Side-chain changes in an antibody Fv designed against an N-acetyltransferase

The target is an N-acetyltransferase from Pseudomonadota: MLCEALTLRSLNETDAAAFTKLRLKAIDDSPSAIWPTLEEERTRPLDAVAAQIRQTPEQIVFGVFDQHMLIGIAGLKQEPYAQLRHKGVLWGLFVHPLYRNVGVARELLGAALTHARTMRMRQIHLRVNTENHRARRLYMTSGFTGYGVEHRAMCVNGRYFDEENMVLFLDGENTAA

The starting Fv, with VH and VL each numbered sequentially, is: VH: QVQLQESGPGLVKPSETLSLTCTVSGFRSTFYALHWVRQAPGKGLEWLGVIVFSGIPHYNTPFTSRLTISVDTSKNQFSLKLSSVTAADTAVYYCARMNYYGVDHWGQGTLVTVSS VL: EIVLTQSPDFQSVTPKEKVTITCRASQSVWRNLHWYQQKPDQSPKLLIKHAKTLESGIPSRFSGSGSGTDFTLTINSLEAEDAATYYCQQDDENPETFGQGTKLEIK

Predicted starting complex, target first:
């Protein structure tokens, strides 16, 4: 049976504990996909997490909830300087493993990109671990294209991982004629 | 099938508040933004504002003091309220759906007349 | 706010003619310029998005060109059903704006 109890909304400061819980799950699931370690994320002060997720004119974090449980997130930040404000950065996309393959990640991505368009951003950038084939495929099928690889971008337990930079142009630059 | 339907009173008295609802069916409103556009009789199209499912509106500048756009995601409903109306606010009011590629559906429109 | 100026305001046209409508923006809107058709008592209908991209289901006789400040909608071999008012619209910057419209009538 299709679950219709899932809701998508923006996060606010009162969601800081739920956000941290899901971030710890994300790190445990794929430590090379998220920059902080479990210890670094666990020890963040709650008010620092609240500041990271609160909605401002330049930042927003989207969450998907199963009733009251946060099961998916995606962050969007607009570049702060006037010369860069046409750009946005997508970050932190994660869906709880038990909720995969029902379109939640694509829902979160679509919401973030639609918000970016209402903010009149012209392009969205992201970084993705080159071994994260699920996320790369989602981004590619959503119109993102790669434009560079940062070698040795992370070191996790003595192993290096590369990250790919990707961009989506919201003004039709990527649209084939 | 995606459908958008504007509804509300067809007649509003001057100085009162014009209140409209856009009811959406055939899709989840959580993925889309909704625009409000109006057209005075015999005139061109005028953009009023947009709201994303997160509830953040953006308004056309002349309307920022009078216009409220809101969303109720549990009902798949978007609302427009325009306060202190005059005859100049007589128009057909449209809602339109947008994803990040652009606007892809329009409602039929509803005529609102402002008259004593 | 960005002003879009269409030309002409009105044109009486003969079937099978080529028709050109222009839209000039008061500042660059890059490719964020779209074209709509509106028939009497109907909602606007998207024809062209991002200056050049034909919307699904729109006849190939419609085409768009331009970028920046100068844009053109072209109807090759006009048909009687193309009698309507045409609007350009930008969504590069808030507030979104429309051109004043171009009305086409069939002779």
């Amino acid at each position: 049976m299709l679950c219709e109890a899932l809701t998508l909304r923006s996060l606010n400061e009162t969601d800081a504990a739920a956000f941290t819980k899901l971030r710890l799950k994300a790190i445990d699931d794929s430590p090379s996909a998220i920059w902080p370690t479990l210890e670094e994320e666990r020890t963040r002060p709650l008010d620092a997490v609240a500041a990271q997720i609160r909605q401002t004119p330049e930042q927003i974090v989207f969450g998907v909830f199963d009733q009251h449980m946060l099961i998916g997130i995606a962050g969007l930040k607009q570049e702060p300087y006037a010369q860069l404000r046409h750009k946005g950065v997508l970050w932190g996309l994660f869906v709880h493993p038990l909720y995969r393959n029902v379109g939640v990640a694509r829902e979160l991505l679509g919401a973030a990109l639609t918000h970016a368009r209402t903010m009149r951003m012209r392009q969205i950038h992201l970084r993705v671990n080159t071994e994260n084939h699920r996320a790369r495929r989602l981004y590619m099928t959503s119109g993102f294209t790669g434009y560079g690889v940062e070698h040795r971008a992370m070191c996790v337990n003595g192993r290096y991982f590369d990250e790919e930079n990707m961009v989506l142009f919201l003004d039709g630059e990527n649209t084939a004629a | 099938q995606v459908q958008l339907q504007e509804s509300g009173p067809g007649l509003v008295k001057p100085s009162e508040t014009l209140s409209l609802t856009c009811t959406v069916s055939g899709f989840r409103s959580t993925f889309y933004a909704l625009h409000w556009v109006r057209q005075a009789p015999g005139k061109g199209l005028e953009w009023l504002g947009v709201i994303v499912f997160s509830g953040i509106p953006h308004y056309n500048t002349p309307f920022t003091s009078r216009l409220t756009i809101s969303v109720d995601t549990s009902k798949n409903q978007f609302s427009l309220k325009l306060s202190s109306v005059t005859a100049a606010d007589t128009a057909v009011y449209y809602c339109a759906r947008m994803n990040y590629y652009g606007v892809d559906h329009w409602g039929q429109g509803t005529l609102v007349t402002v008259s004593s | 706010e960005i002003v879009l100026t269409q030309s002409p305001d009105f044109q009486s046209v003969t079937p099978k003619e080529k028709v050109t409508i222009t839209c000039r923006a008061s500042q660059s809107v890059w490719r964020n310029l779209h074209w709509y058709q509106q028939k009497p008592d109907q909602s606007p209908k998207l024809l062209i998005k991002h200056a050049k991209t034909l919307e699904s289901g729109i006849p190939s006789r419609f085409s768009g060109s331009g970028s920046g400040t100068d844009f053109t909608l072209t109807i090759n071999s006009l048909e009687a059903e193309d009698a309507a008012t045409y609007y350009c619209q930008q969504d590069d910057e808030n507030p979104e704006t429309f051109g004043q419209g171009t009305k086409l009538e069939i002779k």

Every statement about binding, like every structure described, comes from a computed prediction and not from a measurement.

Round 1 tests VH F31A + Y101F. VH Phe31 rests on target Glu107 and hydrogen-bonds through its backbone to Thr114, while VH Tyr101 only grazes target Arg117 and Ser142. This form is predicted to perform worse than the starting design. The pose shifts, bringing VH Ala31 to target Leu8 and Phe62 and VH Phe101 to target Leu170, and VH Met98 leaves target Arg117. Losing the ring at VH position 31 may unseat the loop, but the two changes cannot be separated.

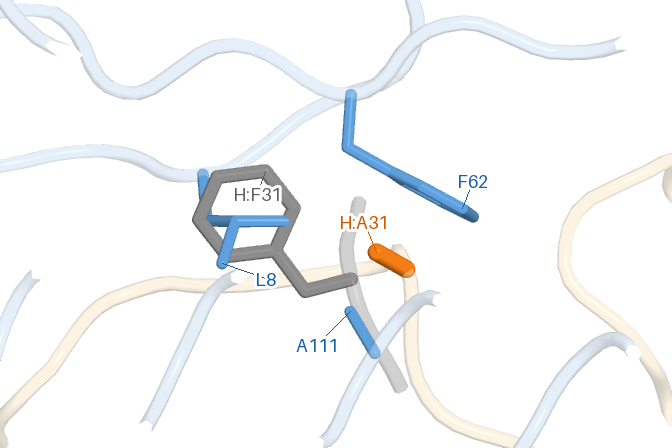
VH F31A near target Leu8, Phe62 and Ala111, with the old binder laid onto the new pose, the old side chain gray, the new one orange and target residues blue. The close-ups each come from a single predicted structure, whose polar contacts are dashed; some don't hold up in repeat predictions, and the text doesn't count them.

Round 2 makes VH Y101W, replacing the tyrosine that skims target Arg117 and Ser142. This form is modelled to grip less tightly than the starting design, still the current lead. VH Trp101 reaches target Arg106, Leu109, Gly110 and Ser142, but the pose shifts and VH Phe31 loses target Glu107 and Thr114. The larger ring probably gains its contacts by displacing others.

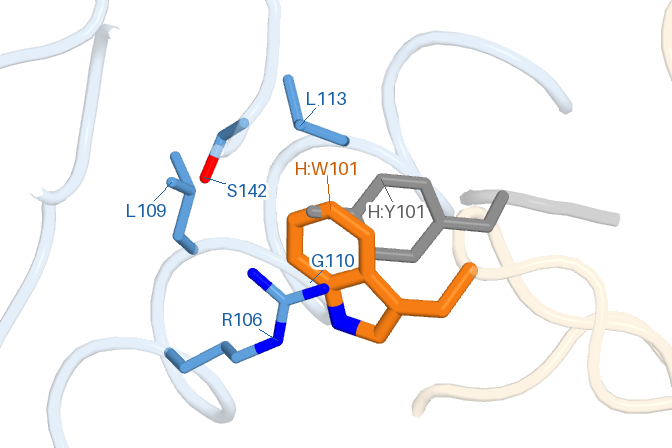
VH Y101W with target Arg106, Leu109, Gly110 and Ser142, the old binder overlaid on the new pose.

Round 3 introduces VL W30Y, where tryptophan lies against target Arg122. The predicted association seems to hold, and the current lead is retained. Tyrosine keeps that contact, and VH Phe31 adds target Ala111. Either aromatic face appears able to support the arginine.

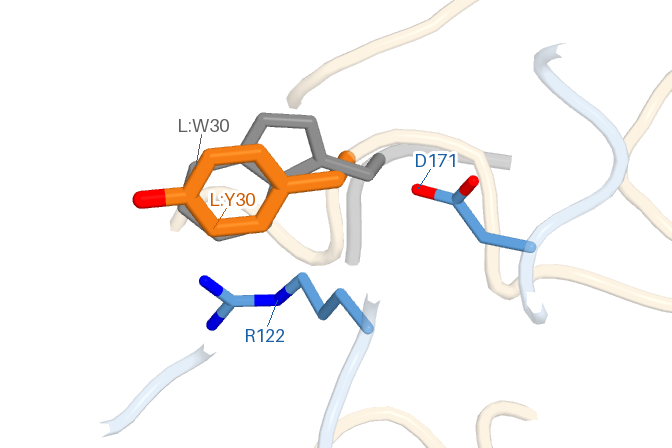
VL W30Y beside target Arg122 and Asp171.

Round 4 tests VL R31L, at an arginine that forms a salt bridge with target Glu173. This form is predicted to perform worse than the current lead. Leucine only brushes target Asp171 and Glu173. VL His50 also loses target Gly172, and VH Tyr100 loses its hydrogen bond to target Ser142. A hydrocarbon side chain is probably a poor partner for this acidic loop.

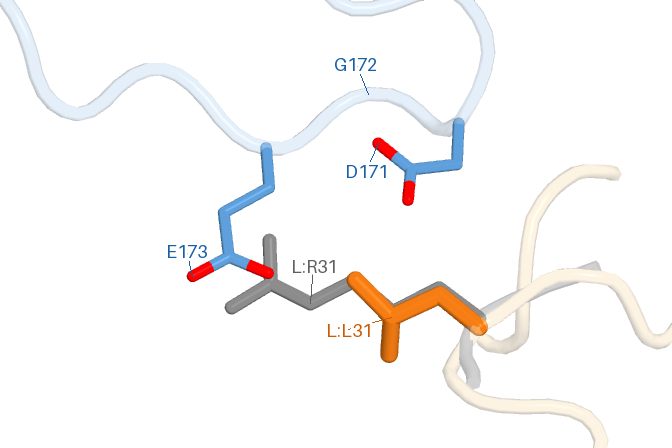
VL R31L beside target Asp171, Gly172 and Glu173.

Round 5 makes VH Y100F. The tyrosine sits against target Leu113, Leu168 and Leu170, hydrogen-bonds to the Ser142 backbone, and bonds through its own backbone to target Arg117. The Y100F form is expected to grip less tightly than the current lead. Phenylalanine keeps the leucine contacts and the Arg117 bond and adds target Gly110, but cannot bond to Ser142. An aromatic ring here may need that polar anchor to sit well.

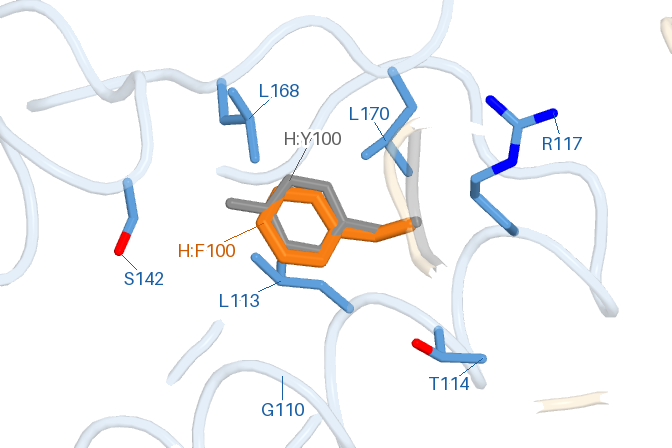
VH Y100F among target Leu113, Arg117, Ser142, Leu168 and Leu170.

Round 6 introduces VH S54K, at a serine in marginal contact with target Ser10, Gln55, Ile60, Phe62 and His115. The predicted association seems to deteriorate sharply. Lysine merely grazes target Ser10, and VH Phe31 gains target Leu8 and Ala111 while losing its backbone bond to Thr114. A long, charged side chain probably fits badly into this partly hydrophobic patch.

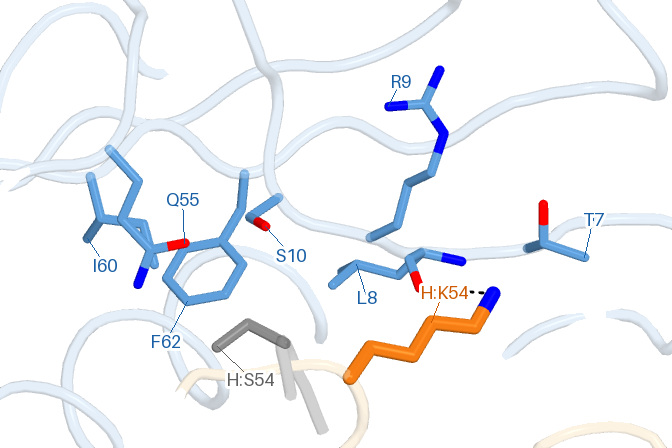
VH S54K near target Ser10, Gln55, Ile60 and Phe62.

Round 7 combines VH S54T + VL D92S, replacing the same serine and an aspartate that forms a salt bridge with target Arg122. This form is predicted to perform better than the current lead, and both changes are carried forward. VH Thr54 now rests on target Phe62, whereas VL Ser92 gives up the salt bridge and scarcely reaches target Arg120. The added methyl group meeting an aromatic ring is a plausible source of the gain, although neither change is tested alone.

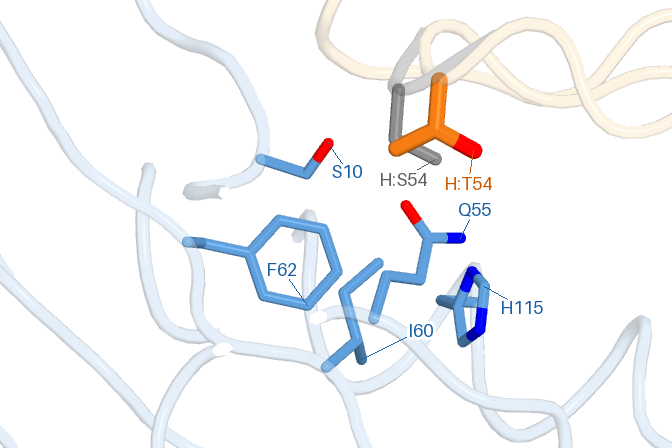
VH S54T near target Gln55, Ile60, Phe62 and His115.

Round 8 applies VL W30Y to the new lead, in which the tryptophan still lies against target Arg122. This form is modelled to grip about as tightly, and the change is not kept. Tyrosine preserves the contact and VH His58 gains target Met119, again suggesting that either ring serves.

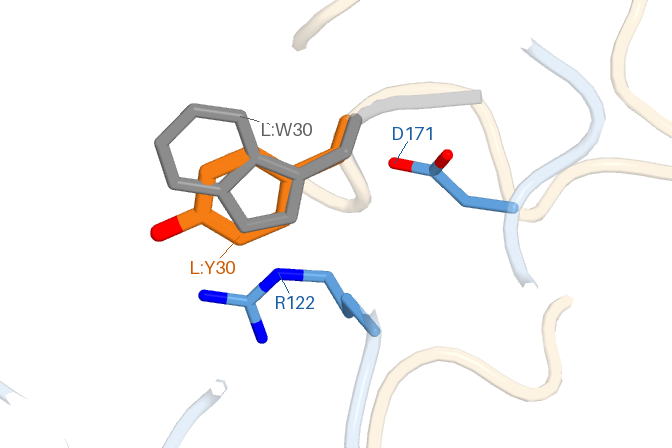
VL W30Y with target Arg122 and Asp171.

Round 9 tests VH N99T + VL D91Q. VH Asn99 lightly touches target Thr114 and Arg117, while VL Asp91 makes a salt bridge with target Arg117 and a backbone hydrogen bond to Arg120. The computed association seems to deteriorate greatly. VL Gln91 loses both interactions, VH Thr99 only skims target Thr114, and in the shifted pose VH Met98 parts from target Arg117. Removing the negative charge opposite Arg117 is the likelier cause, though the VH change may contribute.

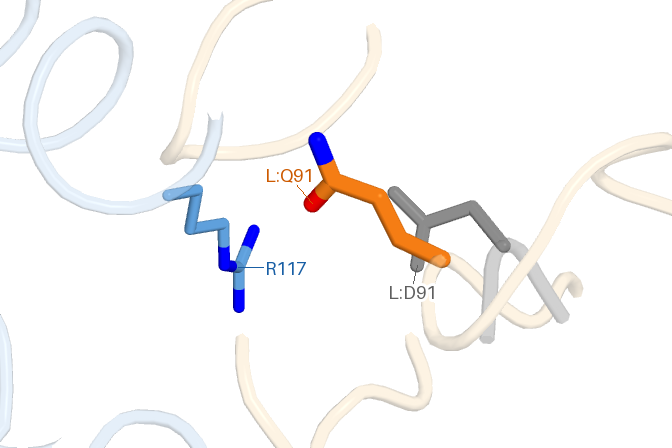
VL D91Q beside target Arg117, the old binder overlaid on the new pose.

Round 10 makes VH R28S + M98E. VH Arg28 hydrogen-bonds to the backbone of target Cys3 and Leu6, and VH Met98 lies along target Arg117. This form is predicted to perform far worse than the current lead. No reliable pose emerges, so contacts cannot explain the result or assign it to either change.

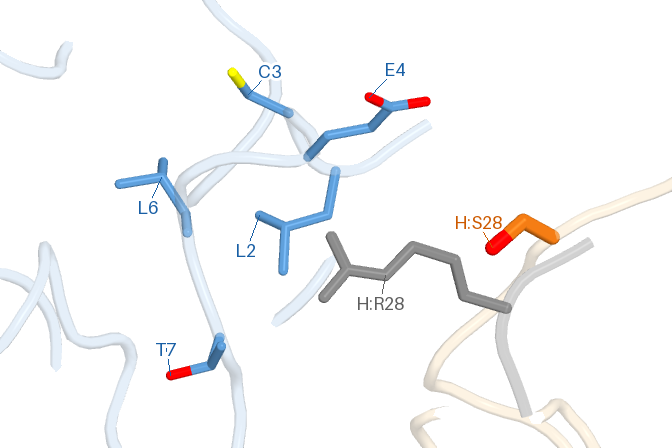
VH R28S with target Leu2, Cys3, Glu4 and Leu6.

Round 11 introduces VH Y100I. In the current lead the tyrosine contacts target Leu113, Leu168 and Leu170 and hydrogen-bonds with Thr114, Arg117 and Ser142. The Y100I form is predicted to grip more tightly and becomes the current lead. Isoleucine sits against target Leu113, Thr114 and Leu170 and keeps the backbone bond to Arg117. Elsewhere, VH Thr30 gains hydrogen bonds and close contact with target Glu107, which VH Phe31 leaves. The Ser142 bond is therefore dispensable. Unlike phenylalanine, a compact branched side chain may repay its loss by letting the neighbouring loop settle onto the target helix.

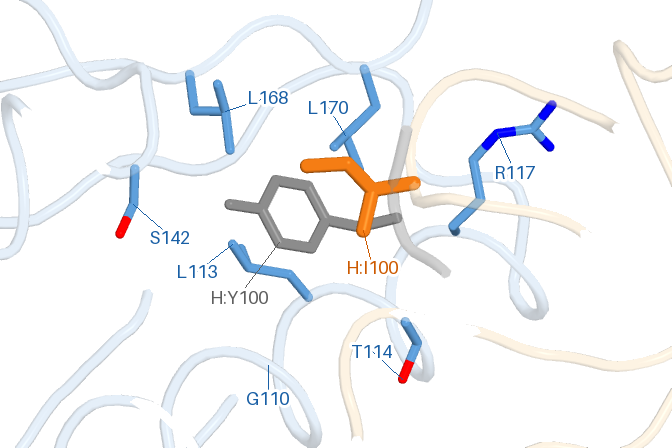
VH Y100I among target Leu113, Thr114, Arg117, Ser142 and Leu170.

Round 12 tests VH F31Y, at a phenylalanine that now nestles against target Arg106, Leu109 and Gly110. The predicted association seems to deteriorate severely. Tyrosine lies instead on target Glu107, Gly110 and Ala111, with a backbone bond to Thr114, and VH Thr30 loses contacts with target Glu107 and Gly110. The site occupied by phenylalanine may not accommodate a hydroxyl, forcing the loop to rearrange.

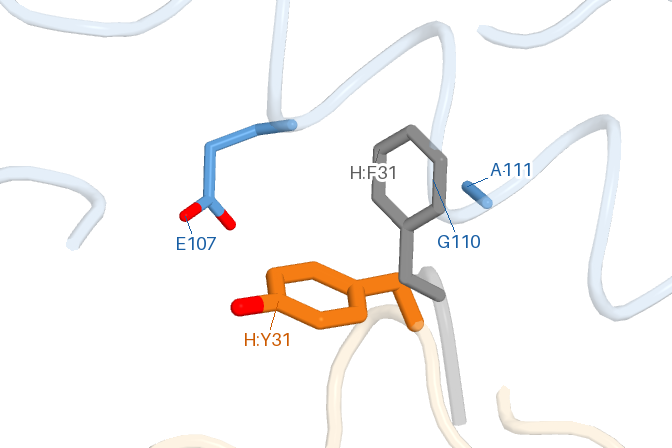
VH F31Y with target Glu107, Gly110 and Ala111, the old binder overlaid on the new pose.

Round 13 combines VH R28S + V52L. VH Arg28 now touches target Met1, and VH Val52 rests on target Thr114 and Thr118. This form is computed to perform worse than the current lead. VH Ser28 makes no lasting contact, and VH Leu52 keeps target Thr114 but exchanges Thr118 for Phe62 and His115. Despite gains elsewhere, VH Thr30 loses its bonds to the backbone of target Glu107 and Ala111. Either the bulkier leucine or the missing arginine could be disturbing that network.

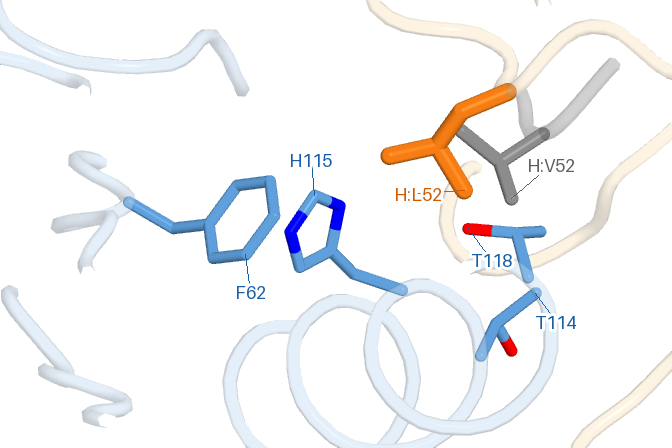
VH V52L near target Phe62, Thr114, His115 and Thr118.

Round 14 makes VL N94I. The asparagine hydrogen-bonds to the backbone of target Thr118 and to Arg120, against which it also lies. The N94I form is expected to grip far less tightly than the current lead. The complex cannot be modelled with confidence, so the new contacts are unknown. The isoleucine side chain cannot form hydrogen bonds, which suggests that those of the asparagine matter.

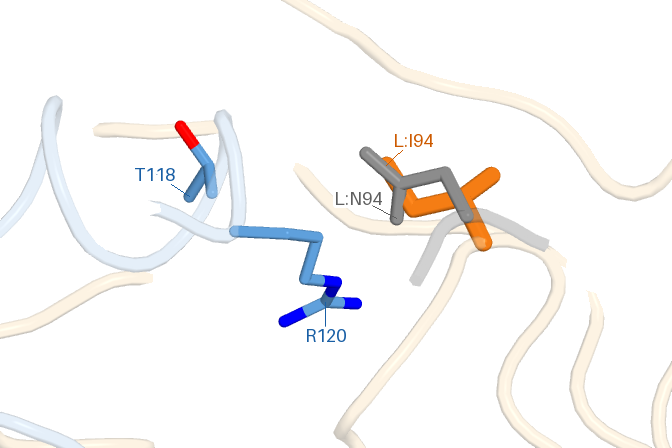
VL N94I with target Thr118 and Arg120.

Round 15 tests VH R28N + T30E. VH Arg28 touches target Met1, while VH Thr30 fits against target Glu107, Gly110 and Ala111 and hydrogen-bonds with Glu107, Ala111 and Thr114. The modelled association seems to deteriorate sharply. Neither new residue holds a steady contact, and VH Phe31 moves from target Arg106, Leu109 and Gly110 to Leu8, Glu107 and Ala111. Glutamate is probably too long for this close approach and may be repelled by Glu107, though its effect is not isolated.

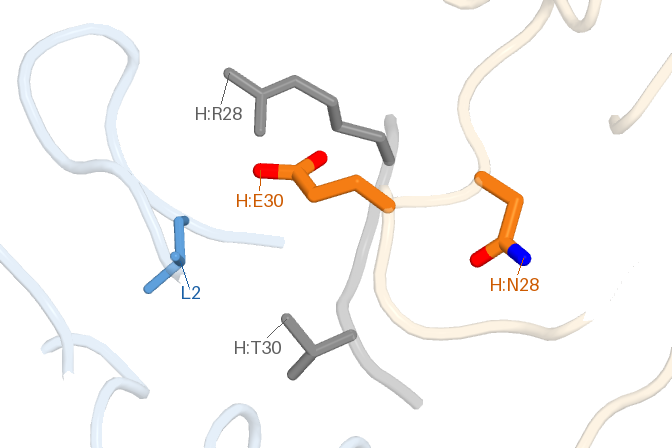
VH R28N + T30E with target Leu2, the old binder overlaid on the new pose.

Round 16 introduces VH H58L, at a histidine that hydrogen-bonds to target Thr118. This form is predicted to perform far worse than the current lead. Leucine still touches Thr118 but cannot bond to it, while VH Arg28 loses target Met1 and VH Phe31 loses target Leu109. Nonpolar contact apparently does not replace the polar interaction here.

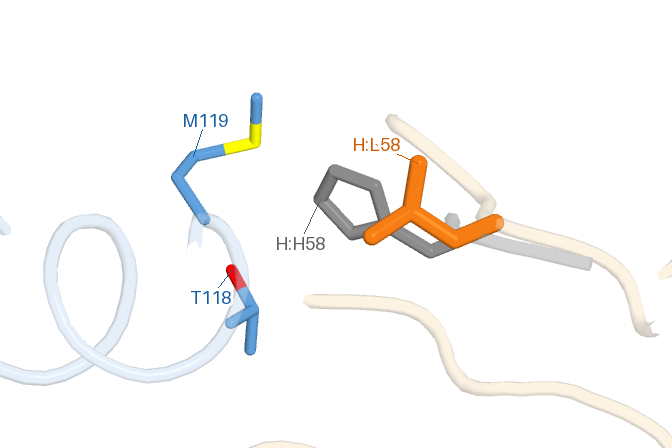
VH H58L beside target Thr118 and Met119.

Round 17 makes VH T30S, at the threonine that engages target Glu107, Gly110, Ala111 and Thr114. This form is modelled to grip about as tightly as the current lead, which is retained. Serine reproduces the same contacts, suggesting that small size and a hydroxyl matter more than the methyl group.

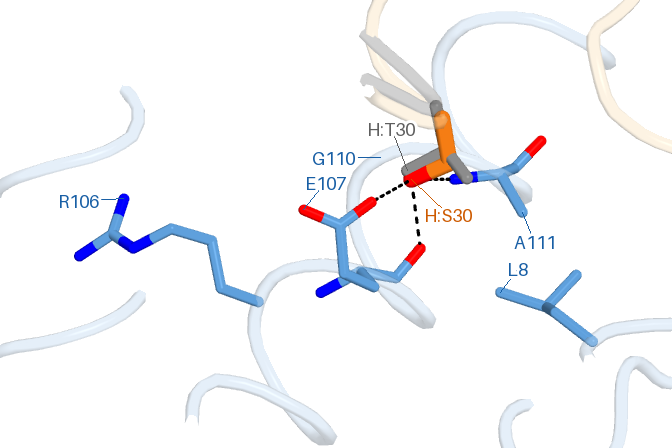
VH T30S near target Glu107, Gly110 and Ala111.

The best design overall carries VH S54T + VH Y100I + VL D92S, has a confidently modelled interface and is predicted to bind better than the starting Fv: VH: QVQLQESGPGLVKPSETLSLTCTVSGFRSTFYALHWVRQAPGKGLEWLGVIVFTGIPHYNTPFTSRLTISVDTSKNQFSLKLSSVTAADTAVYYCARMNIYGVDHWGQGTLVTVSS VL: EIVLTQSPDFQSVTPKEKVTITCRASQSVWRNLHWYQQKPDQSPKLLIKHAKTLESGIPSRFSGSGSGTDFTLTINSLEAEDAATYYCQQDSENPETFGQGTKLEIK

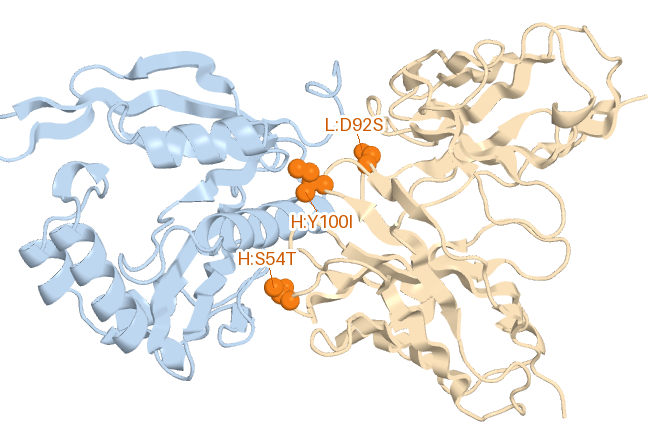
The whole final complex, with the target pale blue, the binder pale orange and the side chains that differ from the start as orange spheres.

Taken together, the predictions favor a binder that fits closely along the target helix from Arg106 to Met119. This calls for a small hydroxyl-bearing residue at VH position 30 and phenylalanine at VH position 31. At VH position 100, facing target Leu113 and Leu170, isoleucine is preferred to tyrosine or phenylalanine. Threonine at VH position 54, against target Phe62, is favored in combination with VL Ser92. VH Arg28, Val52 and Met98 are reasonable to keep, although they are altered only in paired changes.

Around the end of that helix and beyond it, the predictions favor polar and charged partners: VH His58 and VL Asn94 for target Thr118, VL Arg31 for target Glu173, and probably VL Asp91 for target Arg117. VL Glu96 pairs with target Arg120 but is untested. Opposite target Arg122, either tryptophan or tyrosine serves at VL position 30, and the best design does without a salt bridge to that arginine. The changes to avoid are aliphatic replacements for VH His58, VL Arg31 or VL Asn94, lysine at VH position 54, added bulk at VH positions 31 and 101, and probably glutamate facing target Glu107.